# Substitutions in a minibinder against ribosomal protein bL25

The target is large ribosomal subunit protein bL25.

Target sequence: MKTASLSGSLRENVGKKDASTARKSGSVPGVLYGGQTQTHFTVDEVKLSKLVINPEVFAIELDTDGKKVLCIIQEVQFHPVTDRIVHVDFLEVIPGKPVRVNLPVRAEGTALGVINGGRMEILFRRLPVMGLFENLPDALSADVSHLKIGDSIRIGDINLEGCRILLNDDVLLFACKRTRLALVEETELGEGEEGEEMAEGAEGAEGSEGTEGEAGSSDGGDS

Starting binder: GHHYSPEAEREAERRIDRLERKLERGEIRSLEEYDREYREIYEYMMEQDLDGMGRLNRLMYRLQ

Predicted starting complex, target first:
Amino acid sequence: MKTASLSGSLRENVGKKDASTARKSGSVPGVLYGGQTQTHFTVDEVKLSKLVINPEVFAIELDTDGKKVLCIIQEVQFHPVTDRIVHVDFLEVIPGKPVRVNLPVRAEGTALGVINGGRMEILFRRLPVMGLFENLPDALSADVSHLKIGDSIRIGDINLEGCRILLNDDVLLFACKRTRLALVEETELGEGEEGEEMAEGAEGAEGSEGTEGEAGSSDGGDS
Amino acid sequence: GHHYSPEAEREAERRIDRLERKLERGEIRSLEEYDREYREIYEYMMEQDLDGMGRLNRLMYRLQ
């Protein structure tokens, strides 16, 4: 797990007026908890926002007036109108105490269905994981190389040691589906496939020349 | 300072909107493609000093 640095200042006065003044100066008030004491601080909004949208998963070494604490972002509050960050919660990382982190999912390989012109429907890019910080991986991996069109991967298919995914095992994670163009072609072929003229030569009557192609008609697609 | 260049802000928003639409339409073929596009938007925002404020930050945070 990577570590980023962030400098901040302890808040001398804690209150709504003081918080509003800090925000007008381009700072974001926050709270650090999970350790022995709760610490109130301010940090520069621009530096904080760069960490908030950083695609990497990382811990933060928060330095408030010379005291350094390892923590993680637990919650970010945005103003509903201005969209500025108005508050941030940091959780101190303590040895032996589990934390909840949203970890990115990485797909290993390229699905057979995608190679064949299908598409991957991605239902989650990150999953909530609970575990000790030292046991958390940088990402969750799933092998998608075997997926054909119509196949899917569920949460229960992910192997994870020392940590637990906080979603039910039955929840879909990825599904390989037909593209819009493939759906159109399949629909036309599917309707024609049962009575398809391509091999028809007249069905019934003439069977195809040469070898017959296929017993494939044993599909139950009758309907 | 959050939007020294309104043109850059609009471009970032267009890229975010495009990525969001690709996801909705199922046009993202792999997670690597999504991660690459997200990172490209992030790096563009860092290069353009789009202070990470306001609507762009909230949209990016939601896309994670």

All structures and binding changes here are computed predictions, unconfirmed by measurement.

## p.Leu31Tyr/p.Asp51Gly

Binder Leu31, in helix 2, packs against target Val105, Arg106, Ala107, Ile122 and Phe174. The binder's loop residue Asp51 touches target Val46 and Ser49. How does this pair of substitutions affect binding?

Predicted binding improves, and the mutant becomes the parent. Tyr31 keeps leucine's partners and adds a hydrogen bond to the target's Val105 backbone, while Gly51 makes little contact. The new bond may help, but the binder also shifts, so neither substitution can be singled out.

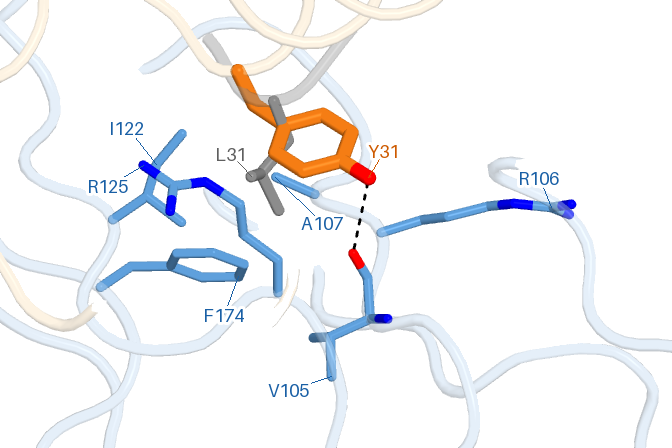
Position 31 in p.Leu31Tyr near target Val105, Arg106, Ala107 and Ile122, with the old side chain gray, the new one orange and target residues blue. These views use one predicted model apiece and draw its polar contacts as dashes; the text counts only contacts that most of the models share.

## p.Met46Asp

Binder Met46, in helix 2, rests against target Lys50. Is aspartate tolerated here?

No, predicted affinity falls steeply, and the mutant cannot be placed reliably. Although aspartate could pair with lysine, methionine probably supplies nonpolar packing that a short, charged side chain cannot.

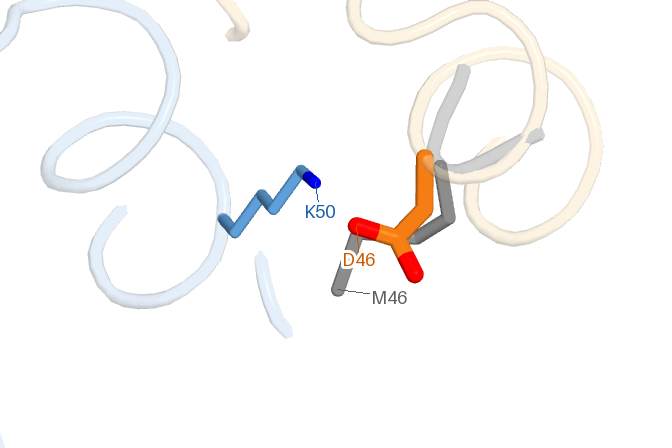
The p.Met46Asp substitution, overlaid on the parent's pose, beside target Lys50.

## p.Gly51Ser/p.Gln64Leu

Binder Gly51 grazes target Glu45, Val46, Ser49 and Arg84, and the terminal Gln64 brushes target Glu121. Does this mutant gain affinity?

No, computed affinity drops. Ser51 hydrogen-bonds to target Arg84 and Leu64 meets target Ile122, but binder Gly52 and Gly54 lose backbone hydrogen bonds to the target, which may outweigh those gains.

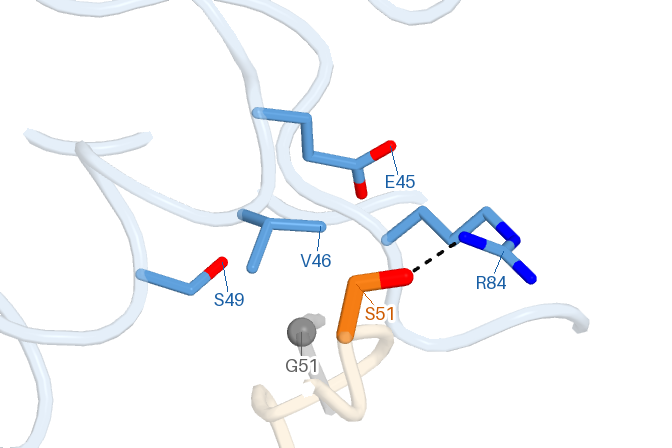
The p.Gly51Ser substitution among target Glu45, Val46, Ser49 and Arg84.

## p.Met46Asp/p.Gly51Phe

Binder Met46 leans on target Lys50, while Gly51 only skims the surface around target Val46. Do these substitutions strengthen binding?

No, modelled binding is much weaker, with no dependable pose. Asp46 alone was just as disruptive, so this says little about Phe51.

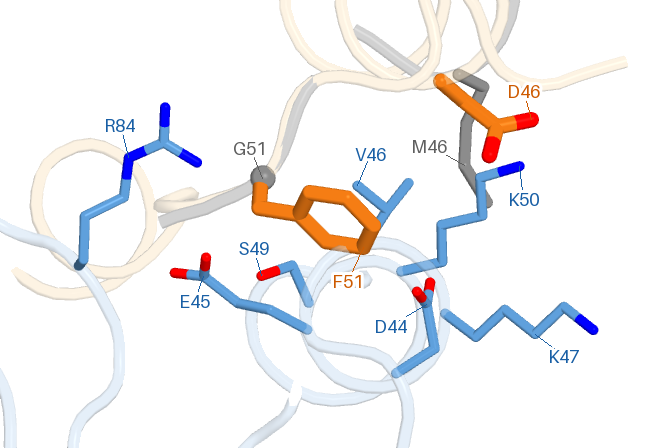
The p.Met46Asp/p.Gly51Phe mutant, overlaid on the parent's pose, near target Val46, Ser49 and Lys50.

## p.Gly51Asp/p.Asn57Val

Binder Gly51 lies loosely near target Glu45 and Arg84, and Asn57, in helix 3, touches target Phe78. Would this mutant lose grip?

Yes, its grip is expected to loosen. Val57 extends its packing to target Val52 and Ile53. Asp51 forms a salt bridge with target Arg84 but sits close to target Glu45, where repulsion may be the cost.

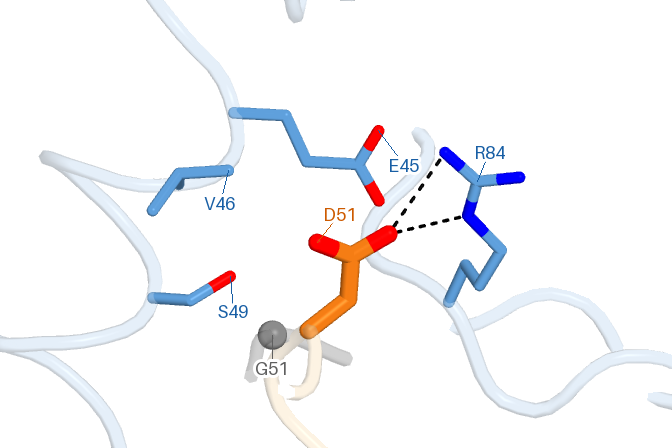
The p.Gly51Asp substitution near target Glu45 and Arg84.

## p.Tyr42Phe/p.Asn57Val

Binder Tyr42, in helix 2, packs along target Lys50 and Ile53 to Pro55, hydrogen-bonding to Asn54 and the Lys50 backbone. Binder Asn57 contacts target Phe78. How would you describe the impact of replacing both?

Positive, by prediction, and this mutant is the new parent. Phe42 gives up the hydrogen bonds but still covers target Ile53 to Pro55, while Val57 reaches target Val52, Ile53 and Phe78. Nonpolar side chains plausibly suit this greasy patch, though their separate contributions are unknown.

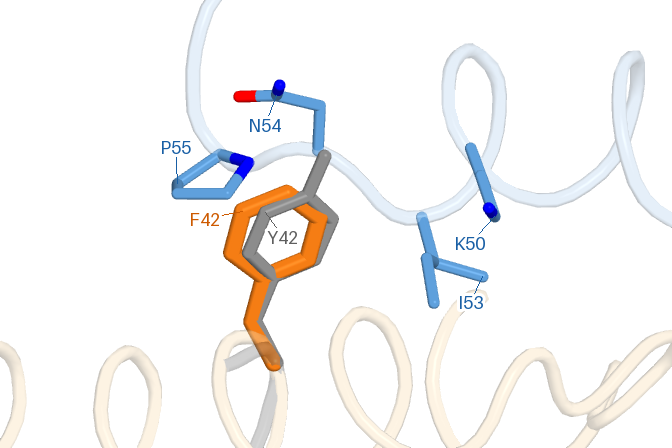
The p.Tyr42Phe substitution beside target Lys50, Ile53, Asn54 and Pro55.

## p.Glu9Ser/p.Gln64Arg

Binder Glu9, in helix 1, forms a salt bridge with target Arg84, and Gln64 grazes target Glu121 to Leu123. What effect does this pair have?

Predicted binding is essentially unaltered, so the parent stays. Ser9 has no steady contact, while Arg64 pairs with Asp219 in the target's acidic tail. The exchanged salt bridges may cancel, or both may matter little.

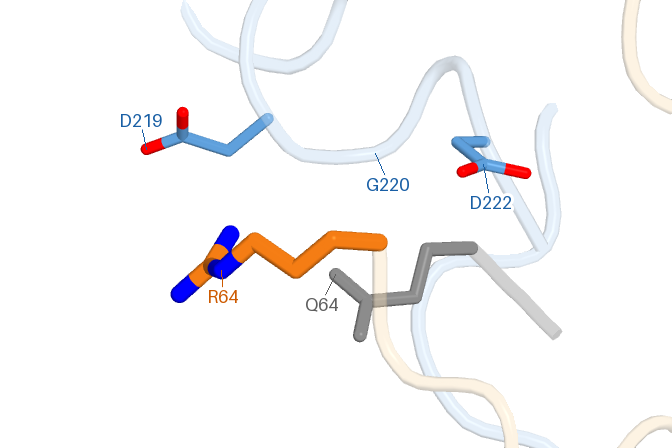
The p.Gln64Arg substitution near target Asp219, Gly220 and Asp222, with the parent overlaid on the mutant's pose.

## p.Asp17Arg/p.Glu20Met

Binder Asp17 and Glu20, in helix 1, make no lasting target contact. Can they be replaced without losing affinity?

Yes, computed affinity even improves, and both substitutions are carried forward. Neither new residue engages the target, but the pose shifts: binder Val57 gains target Ser49, and binder Arg58 gains target Phe78 and the His79 backbone. Other contacts disappear, and the cause appears indirect.

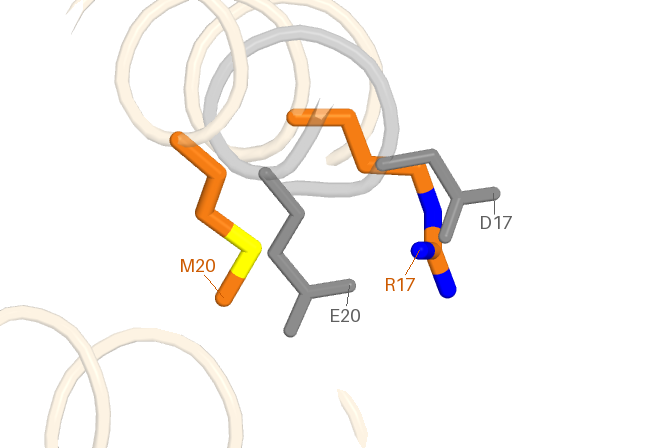
The p.Asp17Arg/p.Glu20Met substitutions, with no target residue close enough to draw.

## p.Tyr38Leu/p.Arg55Ile

Binder Tyr38, in helix 2, packs on target Pro55 and hydrogen-bonds to the target's Ile53 backbone. Binder Arg55, in helix 3, only brushes target Asp83. Is this a gain-of-affinity mutant?

No, predicted affinity plunges, and no convincing pose emerges. Losing tyrosine's ring and hydroxyl is the likelier cause, though Ile55 may contribute.

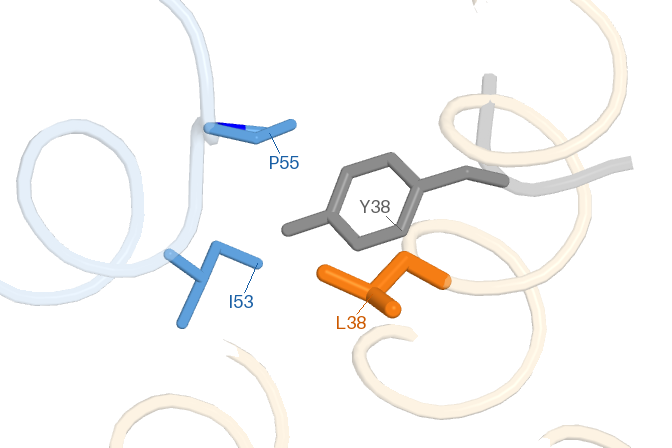
The p.Tyr38Leu substitution beside target Ile53 and Pro55.

## p.Val57Gln/p.Arg58Tyr

Binder Val57 packs against target Ser49, Ile53 and Phe78. Its neighbour Arg58 touches target Phe78, hydrogen-bonds to the target's His79 backbone and pairs with target Asp83. Does this mutant bind more strongly?

No, modelled binding is far weaker and the placement uncertain. Glutamine brings polarity to a nonpolar patch, and tyrosine cannot form the salt bridge; either could be responsible.

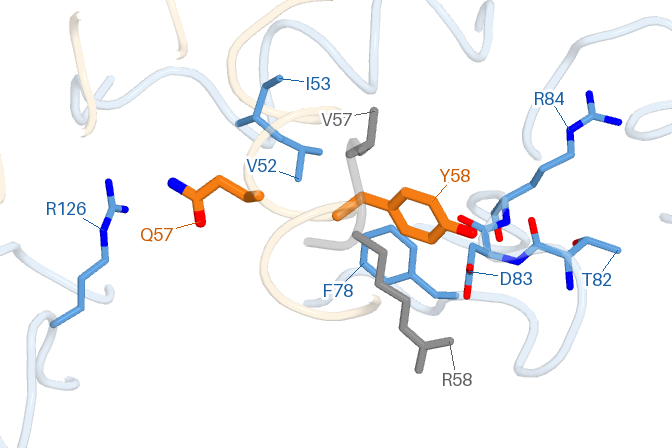
The p.Val57Gln/p.Arg58Tyr mutant, overlaid on the parent's pose, near target Ile53, Phe78 and Asp83.

## p.Arg29Asn/p.Tyr61Arg

The binder's loop residue Arg29 skims target Val114 and Gly118, while Tyr61, in helix 3, rests on target Val52 and Phe78. Would these substitutions loosen the grip?

Yes, the predicted grip loosens greatly. The binder shifts, Asn29 has no steady contact, and Arg61 keeps only target Phe78. A charge probably suits this hydrophobic spot poorly, although Asn29 may share the blame.

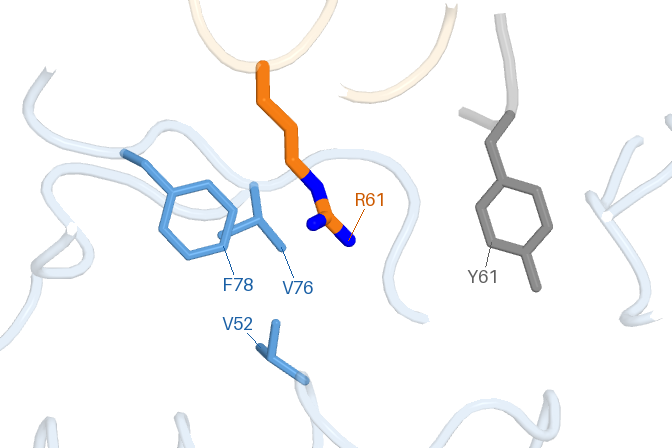
The p.Tyr61Arg substitution near target Val52, Val76 and Phe78, with the parent overlaid on the mutant's pose.

## p.Phe42Trp/p.Tyr61Trp

Binder Phe42 covers target Ile53 to Pro55, and Tyr61 contacts target Val52 and Phe78. What impact do larger rings have?

A negative one, according to the prediction. Both tryptophans keep those partners, and Trp61 adds target Val76. The contacts do not explain the decline, though extra bulk may fit awkwardly.

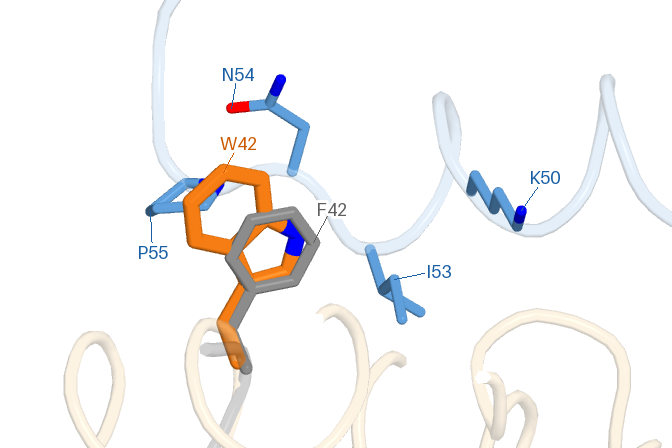
The p.Phe42Trp substitution beside target Lys50, Ile53, Asn54 and Pro55.

## p.Gly51Phe

Binder Gly51 now lightly touches target Val46, Ser49 and Lys50. What does phenylalanine alone do to binding?

Computed binding improves, making this mutant the parent. Phe51 packs against all three residues plus target Ile53, and its backbone hydrogen-bonds to target Ser49. The ring likely covers nonpolar surface that glycine, serine and aspartate cannot, a benefit that Asp46 may have masked earlier.

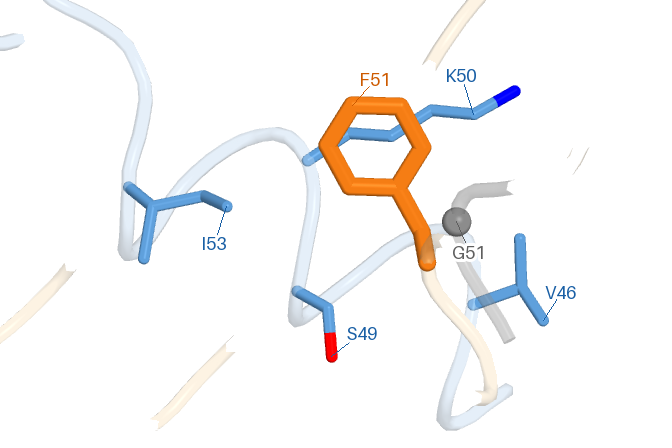
The p.Gly51Phe substitution among target Val46, Ser49, Lys50 and Ile53.

## p.Phe42Tyr/p.Val57Ile

Binder Phe42 lies on target Ile53 to Pro55, and Val57 on target Ser49, Ile53 and Phe78. Is this pair tolerated?

Yes, with predicted affinity about unchanged, and the parent is retained. Tyr42 regains its hydrogen bonds to target Lys50 and Asn54, while Ile57 keeps valine's partners. Those bonds may merely repay the cost of shedding water from the hydroxyl.

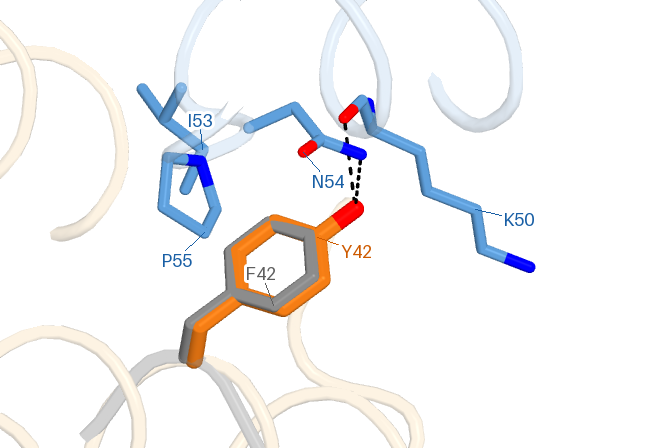
The p.Phe42Tyr substitution beside target Lys50, Ile53, Asn54 and Pro55.

## p.Gly26Ala

The binder's loop residue Gly26 grazes target Arg119. Does alanine gain affinity?

No, expected affinity stays about the same, and the substitution is not kept. Ala26 touches target Glu121, while gains and losses elsewhere seem to balance.

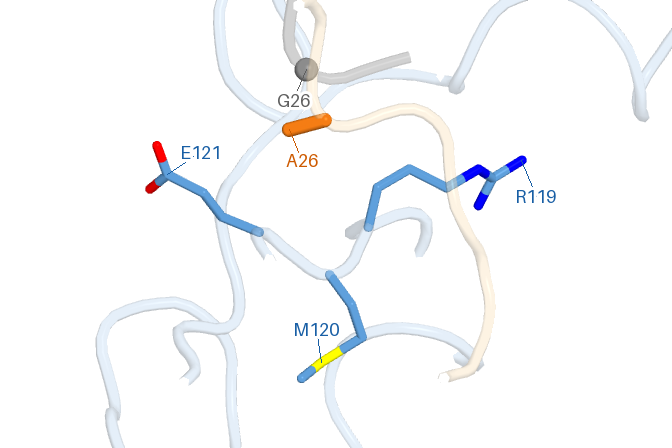
The p.Gly26Ala substitution near target Arg119, Met120 and Glu121.

## What the predictions favor

The best design is p.Asp17Arg/p.Glu20Met/p.Leu31Tyr/p.Tyr42Phe/p.Asp51Phe/p.Asn57Val, predicted to bind far better than the starting binder.

Final binder: GHHYSPEAEREAERRIRRLMRKLERGEIRSYEEYDREYREIFEYMMEQDLFGMGRLVRLMYRLQ

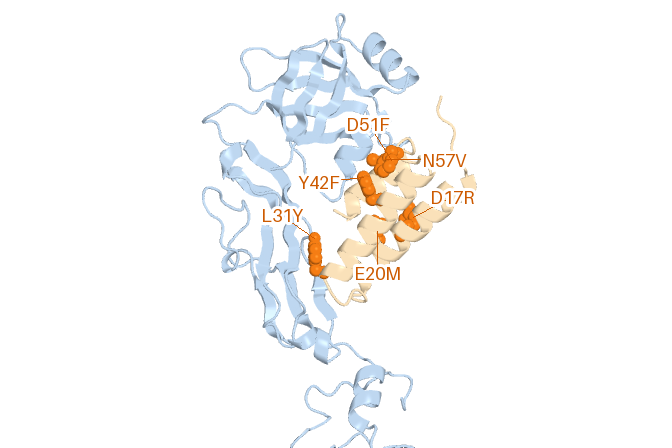
The final complex, with the target pale blue, the binder pale orange and side chains that differ from the start as orange spheres.

The predictions favor nonpolar coverage of the target surface around Val46, Lys50, Val52, Ile53, Pro55 and Phe78. On the binder, that means methionine at 46, phenylalanine at 51, phenylalanine or tyrosine at 42, valine or isoleucine at 57, and tyrosine at 61.

They also favor residues that both pack and make polar bonds: binder Tyr31 and Tyr38 at the target's Val105 and Ile53 backbones, and binder Arg58 at target Asp83. Binder Arg17 and Met20 appear to help only indirectly.

Avoid aspartate at binder position 46. On weaker evidence from paired substitutions, also avoid small polar residues at 51, glutamine at 57, arginine at 61, tryptophan at both 42 and 61, and replacing Tyr38 or Arg58.